User: The target is a DUF3168 domain-containing protein from Actinomycetes: MTDRFDTVLADLVRELREAGIGRVDWDPSRLIAPCAVVTLTELEPGTLDGDLTATWETVLIAPDLSRTASIRQLASLLGAALTVIDTDDRIRASSVSLPSSGQHRLPALIITHTTPVKGT

The starting minibinder is: SRRKRFRLQLAALPALFVLLSKGASLEEVEEIYKEMKEVLEEAKKETDMPEEVDASIEKMLEIYKKVAEKLLAEQ

The two are predicted to dock like this:
């Protein structure tokens, strides 16, 4: 069954939380690391039935800890996220900020993935 | 699948190694390497046939050594 993008987003956030990621949201202003941010980056035509293909970026963010503690945090977040997210894309690493929480230069992993969504 | 999840975990760690090793001392890079190795060994326990992935882990650890040498030389 194909759902609207807002339903798919809500389900994705819920499933990531159920997998053990304690803080998950699309709005990073409500988050403190460790956390995951789910962002819609593209919508494009998918199938002939009027579905769209949504491209999401799920960003797994570790707090500013020692380098080895950050590895453990990100490995834990990644293991949990991959029980929910299916992707063929490479997972990237980057530094990110959560400015509303005063957290800067945080190590992160970025998972790019797609789902079908309803246009209307 | 468990094998696909392990492959993605394995592929994610080199970029993380580079990110965390920038500006790091030799001692810090060695600590990162040891931690990455432990993470890979723990992750392989979730695969169907852990011994099948030993070669992939060994290959990845050689990549980390080459990356570490390059990063430390740039310091």
């Amino acid at each position: 069954m194909t759902d609207r993008f807002d339903t798919v987003l809500a389900d994705l956030v819920r499933e990531l939380r159920e997998a053990g990621i304690g803080r998950v949201d699309w709005d990073p202003s409500r988050l403190i690391a460790p956390c995951a941010v789910v962002t819609l980056t593209e919508l494009e035509p998918g199938t002939l039935d009027g579905d769209l293909t949504a491209t999401w970026e799920t960003v797994l963010i570790a707090p500013d800890l020692s380098r080895t503690a950050s590895i453990r945090q990100l490995a834990s977040l990644l293991g949990a996220a991959l029980t929910v997210i299916d992707t063929d894309d490479r997972i990237r690493a980057s530094s990110v900020s959560l400015p509303s929480s005063g957290q800067h230069r945080l190590p992160a992993l970025i998972i790019t993935h797609t789902t079908p969504v309803k246009g209307t | 699948s468990r094998r696909k999840r392990f492959r993605l975990q394995l592929a994610a760690l080199p970029a993380l190694f580079v990110l965390l090793s920038k500006g790091a001392s030799l001692e810090e890079v060695e600590e990162i390497y040891k931690e990455m190795k432990e993470v890979l060994e723990e992750a392989k326990k979730e695969t169907d046939m852990p011994e099948e992935v030993d070669a992939s882990i060994e290959k990845m650890l050689e990549i980390y050594k080459k990356v570490a040498e390059k990063l430390l030389a740039e310091q």

Model: All structures and effects on binding here are computed predictions, not measurements.

User: What happens with L to A at position 8 and L to Y at position 19, in the binder's first helix?

Model: Predicted affinity falls sharply. L8 packs against target L82, T87 and I91, which the short alanine only grazes. Y19 keeps leucine's contacts with target A93, S94 and P107 and adds S95. Elsewhere, binder K4 and L20 lose hydrogen bonds. Lost packing at position 8 is a plausible cause, though the swaps are not tested separately.

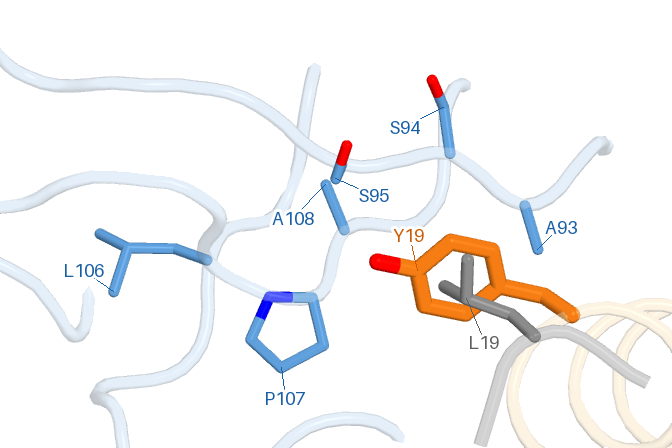
L to Y at position 19 near target A93, S94, S95 and P107, with the old side chain gray, the new one orange and target residues blue. Only one of the repeated predictions is pictured each time, with dashes for its possible hydrogen bonds; only those that persist from model to model count as bonds in the text.

User: And A to L at position 12 with E to P at position 35?

Model: The pair is expected to reduce affinity greatly, and no reliable complex emerges. A12 sits against target I91, where leucine may not fit. E35, in the second helix, forms a salt bridge with target R72; proline removes that charge and tends to break helices. Either could be responsible.

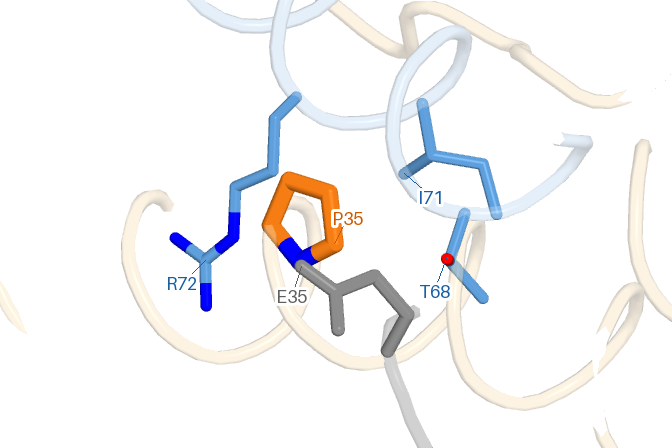
E to P at position 35, overlaid on the parent's pose, with target T68, I71 and R72.

User: What about M to E at position 36 and E to D at position 42?

Model: These second-helix swaps are predicted to impair binding severely, leaving the binder's placement uncertain. Glutamate puts a charge where M36 meets the hydrophobic target I71, while the shorter aspartate may struggle to keep E42's salt bridge with target R72.

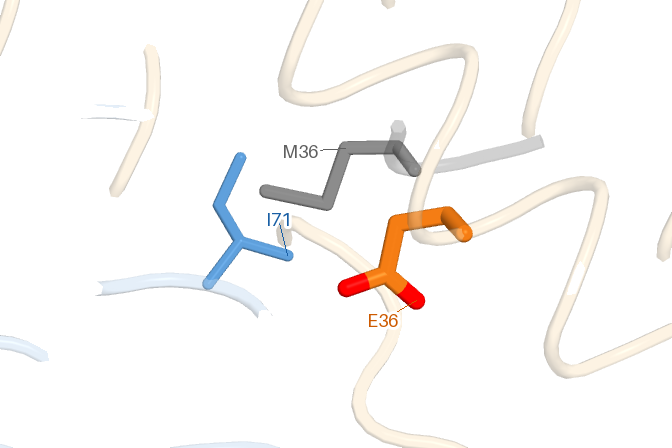
M to E at position 36, overlaid on the parent's pose, with target I71.

User: How does L to F at position 20 fare?

Model: Predicted affinity increases greatly, and this variant becomes the parent. L20 packs against target I71 and hydrogen-bonds through its backbone to target R67. F20 lacks that bond here but packs against R67, I71 and P107, while binder L16 gains target L109. The ring probably fills the space between the target's helix and strand better, outweighing some lost second-helix contacts.

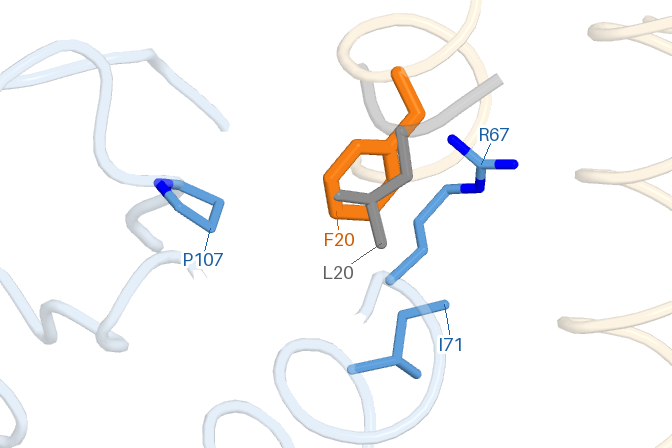
L to F at position 20, with target R67, I71 and P107.

User: What does L to R at position 19 do?

Model: It is predicted to diminish binding drastically, with no dependable docking. L19 lies on target A93, S94 and P107, an uncharged patch that probably accommodates arginine's charge poorly.

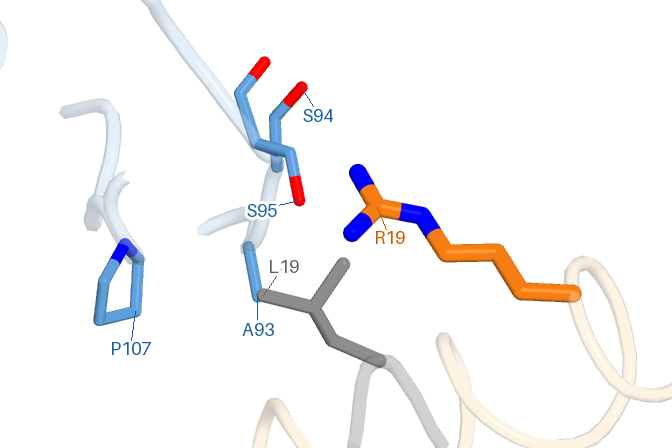
L to R at position 19, overlaid on the parent's pose, with target A93, S94, S95 and P107.

User: And R to Y at position 5?

Model: Predicted affinity is much lower, and the binder finds no convincing position. R5, early in the first helix, rests against target L82. A rigid ring may fit there less easily than the flexible arginine.

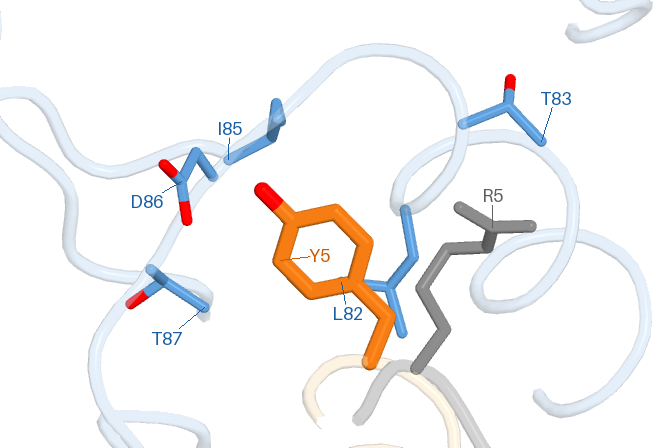
R to Y at position 5, with target L82, T83, D86 and T87.

User: What about R to V at position 5?

Model: Predicted affinity is essentially unchanged, so the parent keeps R5. Valine also packs against target L82, suggesting that this spot needs modest nonpolar contact more than a positive charge.

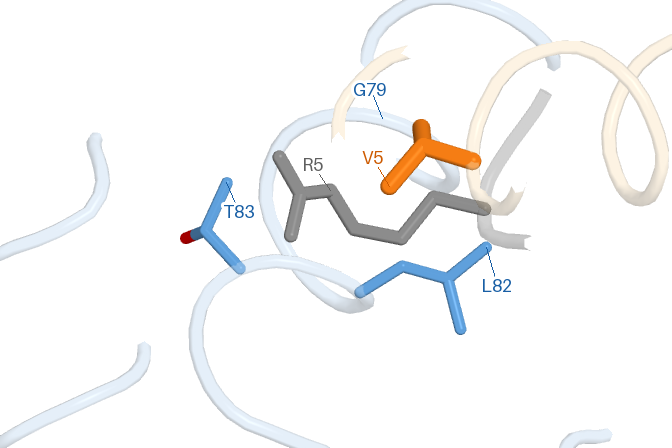
R to V at position 5, with target G79, L82 and T83.

User: What follows from L to S at position 13?

Model: This swap is expected to reduce affinity substantially. L13 only brushes target I71 and serine makes no lasting contact, so the interface explains little. Leucine may instead support the binder's own helices.

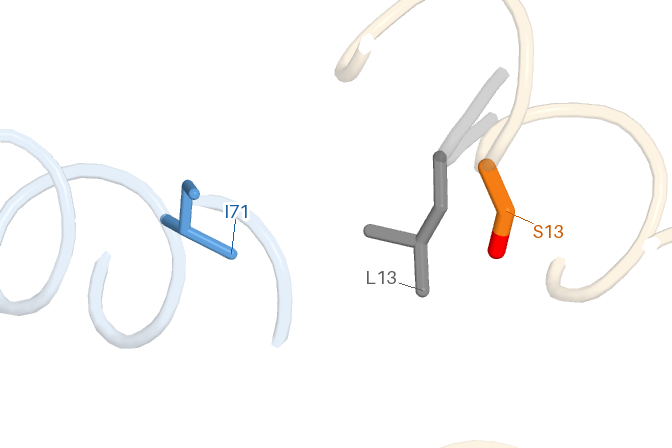
L to S at position 13, with target I71.

User: How about Q to F at position 9 with L to Y at position 19?

Model: The pair is predicted to improve binding, and both swaps join F20 in the new parent. Q9 packs against target L78, whereas F9 covers A75 too, a nonpolar surface suited to its ring. Y19 keeps leucine's contacts and adds packing and a hydrogen bond with target S95. Neither swap can be credited alone, but Y19 is evidently tolerated here, which casts more suspicion on A8 in the first variant.

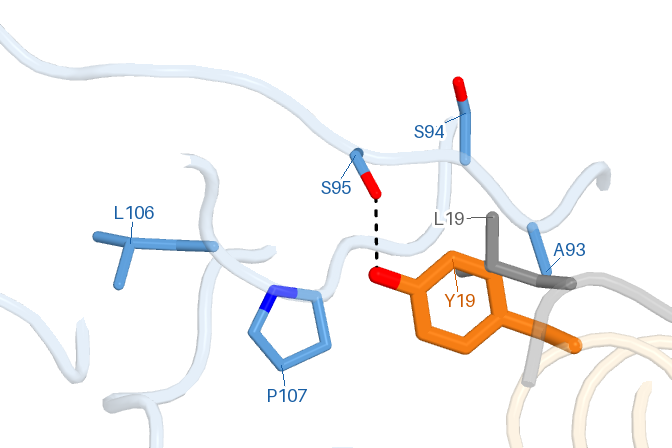
L to Y at position 19, with target A93, S94, S95 and P107.

User: What happens with K to R at position 4?

Model: Predicted affinity stays about level, and K4 remains. Both side chains form salt bridges with D86 and D88 in a target loop. Arginine adds a hydrogen bond to the backbone of target T87 without apparent benefit, so the shared positive charge seems to be what matters.

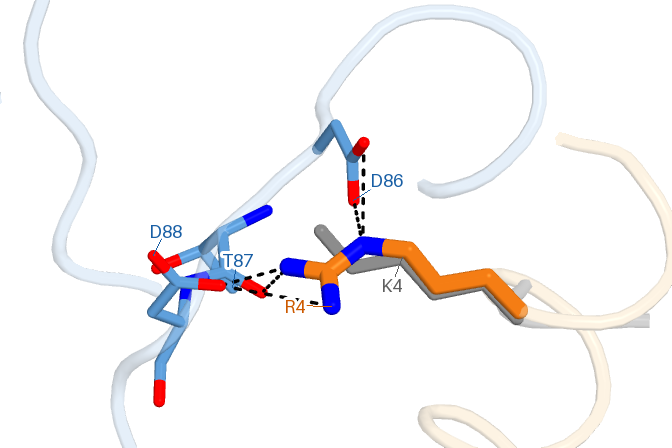
K to R at position 4, with target D86, T87 and D88.

User: And Y to F at position 19 with K to Y at position 22?

Model: These swaps are expected to leave affinity much the same, so neither is kept. F19 retains tyrosine's packing but loses the hydrogen bond to target S95, suggesting that the hydroxyl is dispensable. Position 22, in the binder's loop, only skims target R67 with either residue.

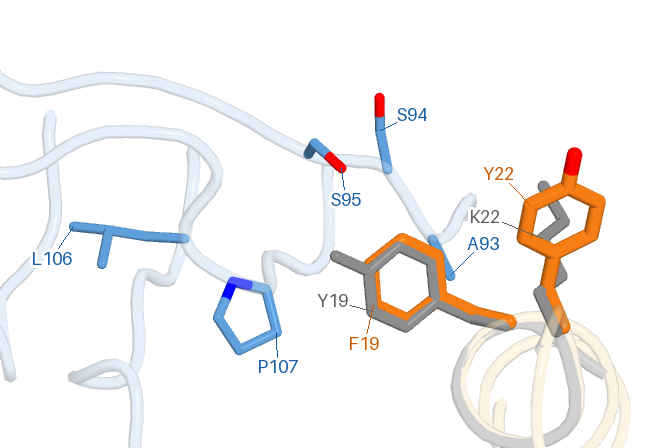
The variant with Y to F at position 19 and K to Y at position 22, showing target A93, S94, S95 and P107.

User: What does A to D at position 24 do?

Model: Predicted affinity decreases steeply, and no trustworthy complex forms. A24, also in the loop, has only marginal contact with target R67, which does not explain the result. Although aspartate could attract that arginine, it may disturb the turn between the binder's helices.

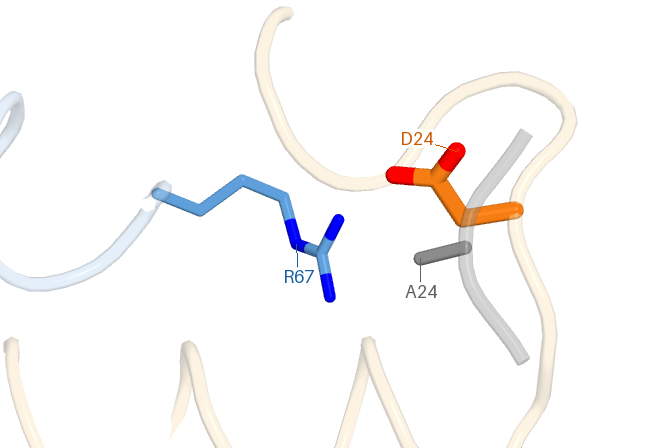
A to D at position 24, with target R67.

User: What about A to V at position 15 and E to H at position 31?

Model: Together they are predicted to impair binding. A15 grazes target I91 and A93, while V15 packs against R92 and A93, and binder Y19 loses its packing on target S95. Position 31, in the second helix, hardly reaches target T68 either way. Valine may nudge the first helix out of place, though histidine could also contribute.

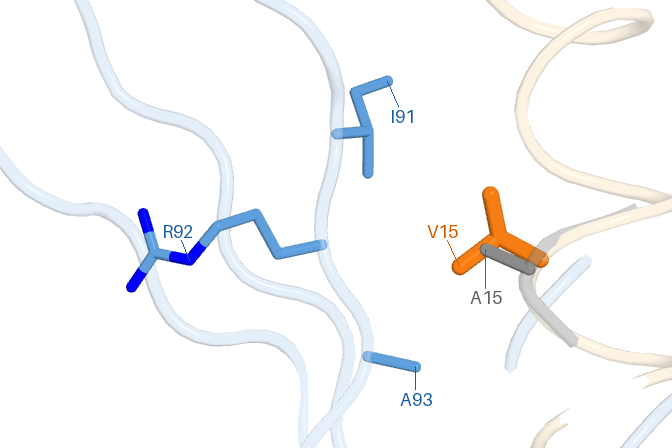
A to V at position 15, with target I91, R92 and A93.

User: How does F to W at position 20 fare?

Model: Predicted affinity is far lower, with no settled binding arrangement. In the current parent, F20 nestles among target R67, S70, I71, L74 and P107. That space appears to suit phenylalanine better than leucine, yet be too tight for tryptophan.

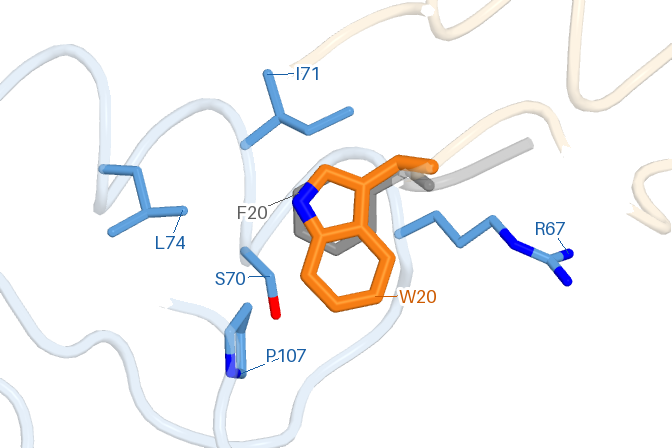
F to W at position 20, with target R67, S70, I71, L74 and P107.

User: And K to F at position 4 with K to Y at position 22?

Model: This variant is predicted to diminish binding greatly. F4 packs against target T87 but gives up the salt bridges with D86 and D88, and a new bridge from binder R5 to D86 does not appear to compensate. Y22 again only skims target R67 and seemed tolerated earlier, making position 4 the likelier cause.

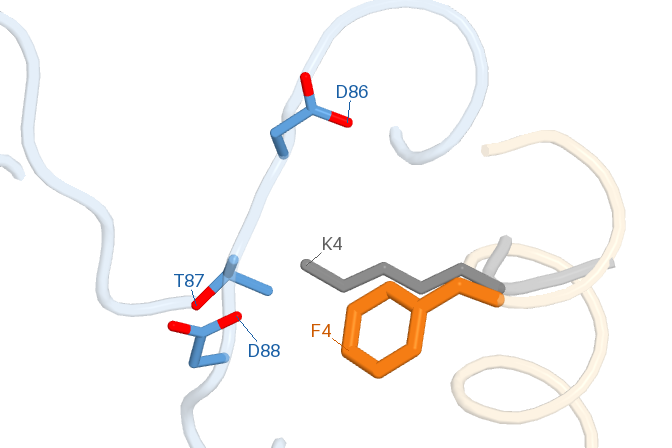
K to F at position 4, with target D86, T87 and D88.

User: What happens with L to R at position 8 and F to L at position 9?

Model: Predicted affinity drops a long way. R8 still meets target L82 but trades packing on T87 for hydrogen bonds to the backbone of T87 and D89. L9 keeps target L78 and loses A75. The new polar bonds probably cannot replace the lost packing, though each swap's share is unknown.

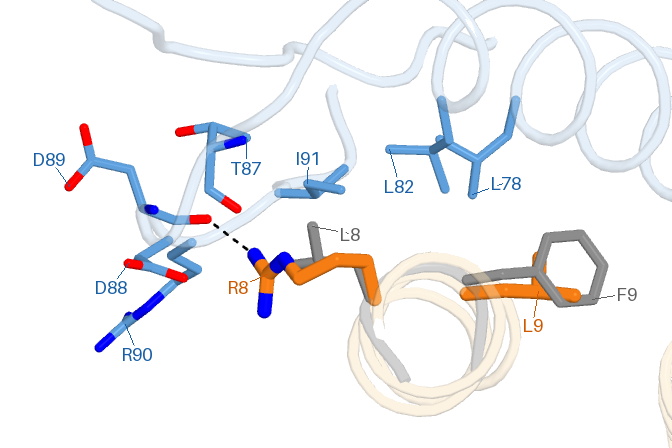
L to R at position 8 and F to L at position 9, with target L78, L82, T87 and D89.

User: What about F to P at position 20?

Model: Proline is expected to reduce affinity severely, and the binder cannot be placed with confidence. It removes the ring that packs against target I71, L74 and P107, and may distort the helix end, where F20's backbone hydrogen-bonds to target R67.

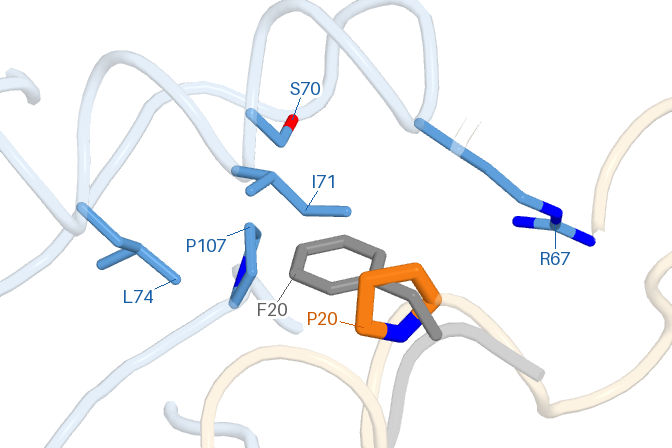
F to P at position 20, with target R67, S70, I71, L74 and P107.

User: And K to E at position 4?

Model: Predicted affinity decreases. The salt bridges with target D86 and D88 disappear, and E4 makes no persistent contact. Like charges probably repel, consistent with lysine and arginine both suiting this spot.

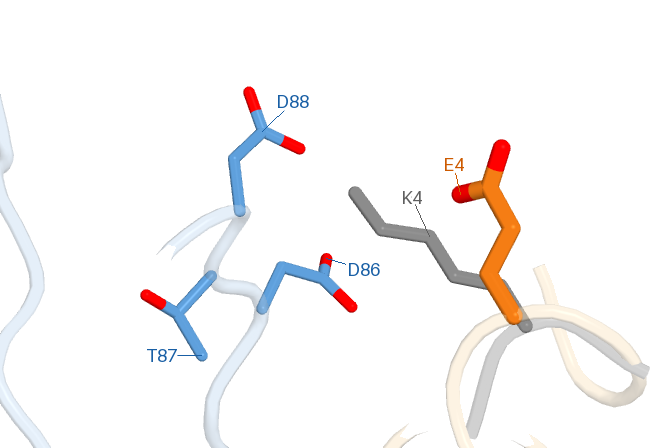
K to E at position 4, with target D86, T87 and D88.

User: Which design is best overall?

Model: It carries Q to F at position 9, L to Y at position 19 and L to F at position 20, with a confidently modelled interface and much higher predicted affinity than the start.

Its sequence is: SRRKRFRLFLAALPALFVYFSKGASLEEVEEIYKEMKEVLEEAKKETDMPEEVDASIEKMLEIYKKVAEKLLAEQ

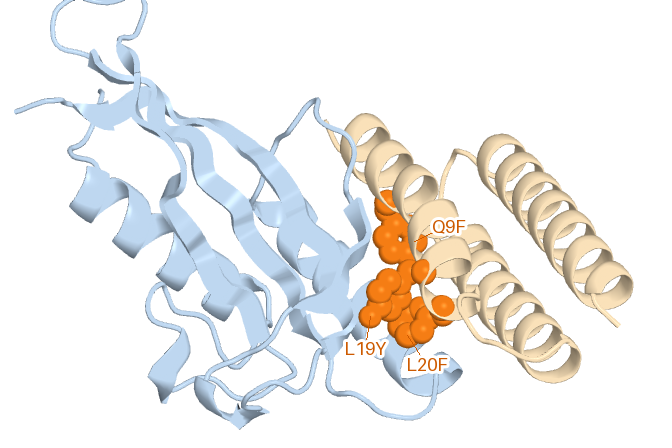
The final complex, with the target pale blue, the binder pale orange and side chains that differ from the start as orange spheres.

User: What does this target want from a binder?

Model: The predictions favor a hydrophobic first helix with charged contacts on either side. Phenylalanine at binder position 20, between target I71, L74 and P107, is the clearest gain. They also favor L8 against target L82 and T87, F9 over A75 and L78, and tyrosine or phenylalanine at 19 beside S95, though this evidence comes from paired swaps. Position 4 prefers lysine or arginine for target D86 and D88, and position 5 accepts arginine or valine.

The best design also keeps small alanines at 12 and 15 and L16 against target L74 and L109. Its second helix covers target I71 with I32 and M36, and pairs E28 with target R67 and E35, E38 and E42 with target R72.

The predictions argue against tryptophan or proline at 20, arginine at 19, tyrosine at 5 and losing the positive charge at 4. They also favor preserving L13 and A24, which appear to matter despite scarcely meeting the target.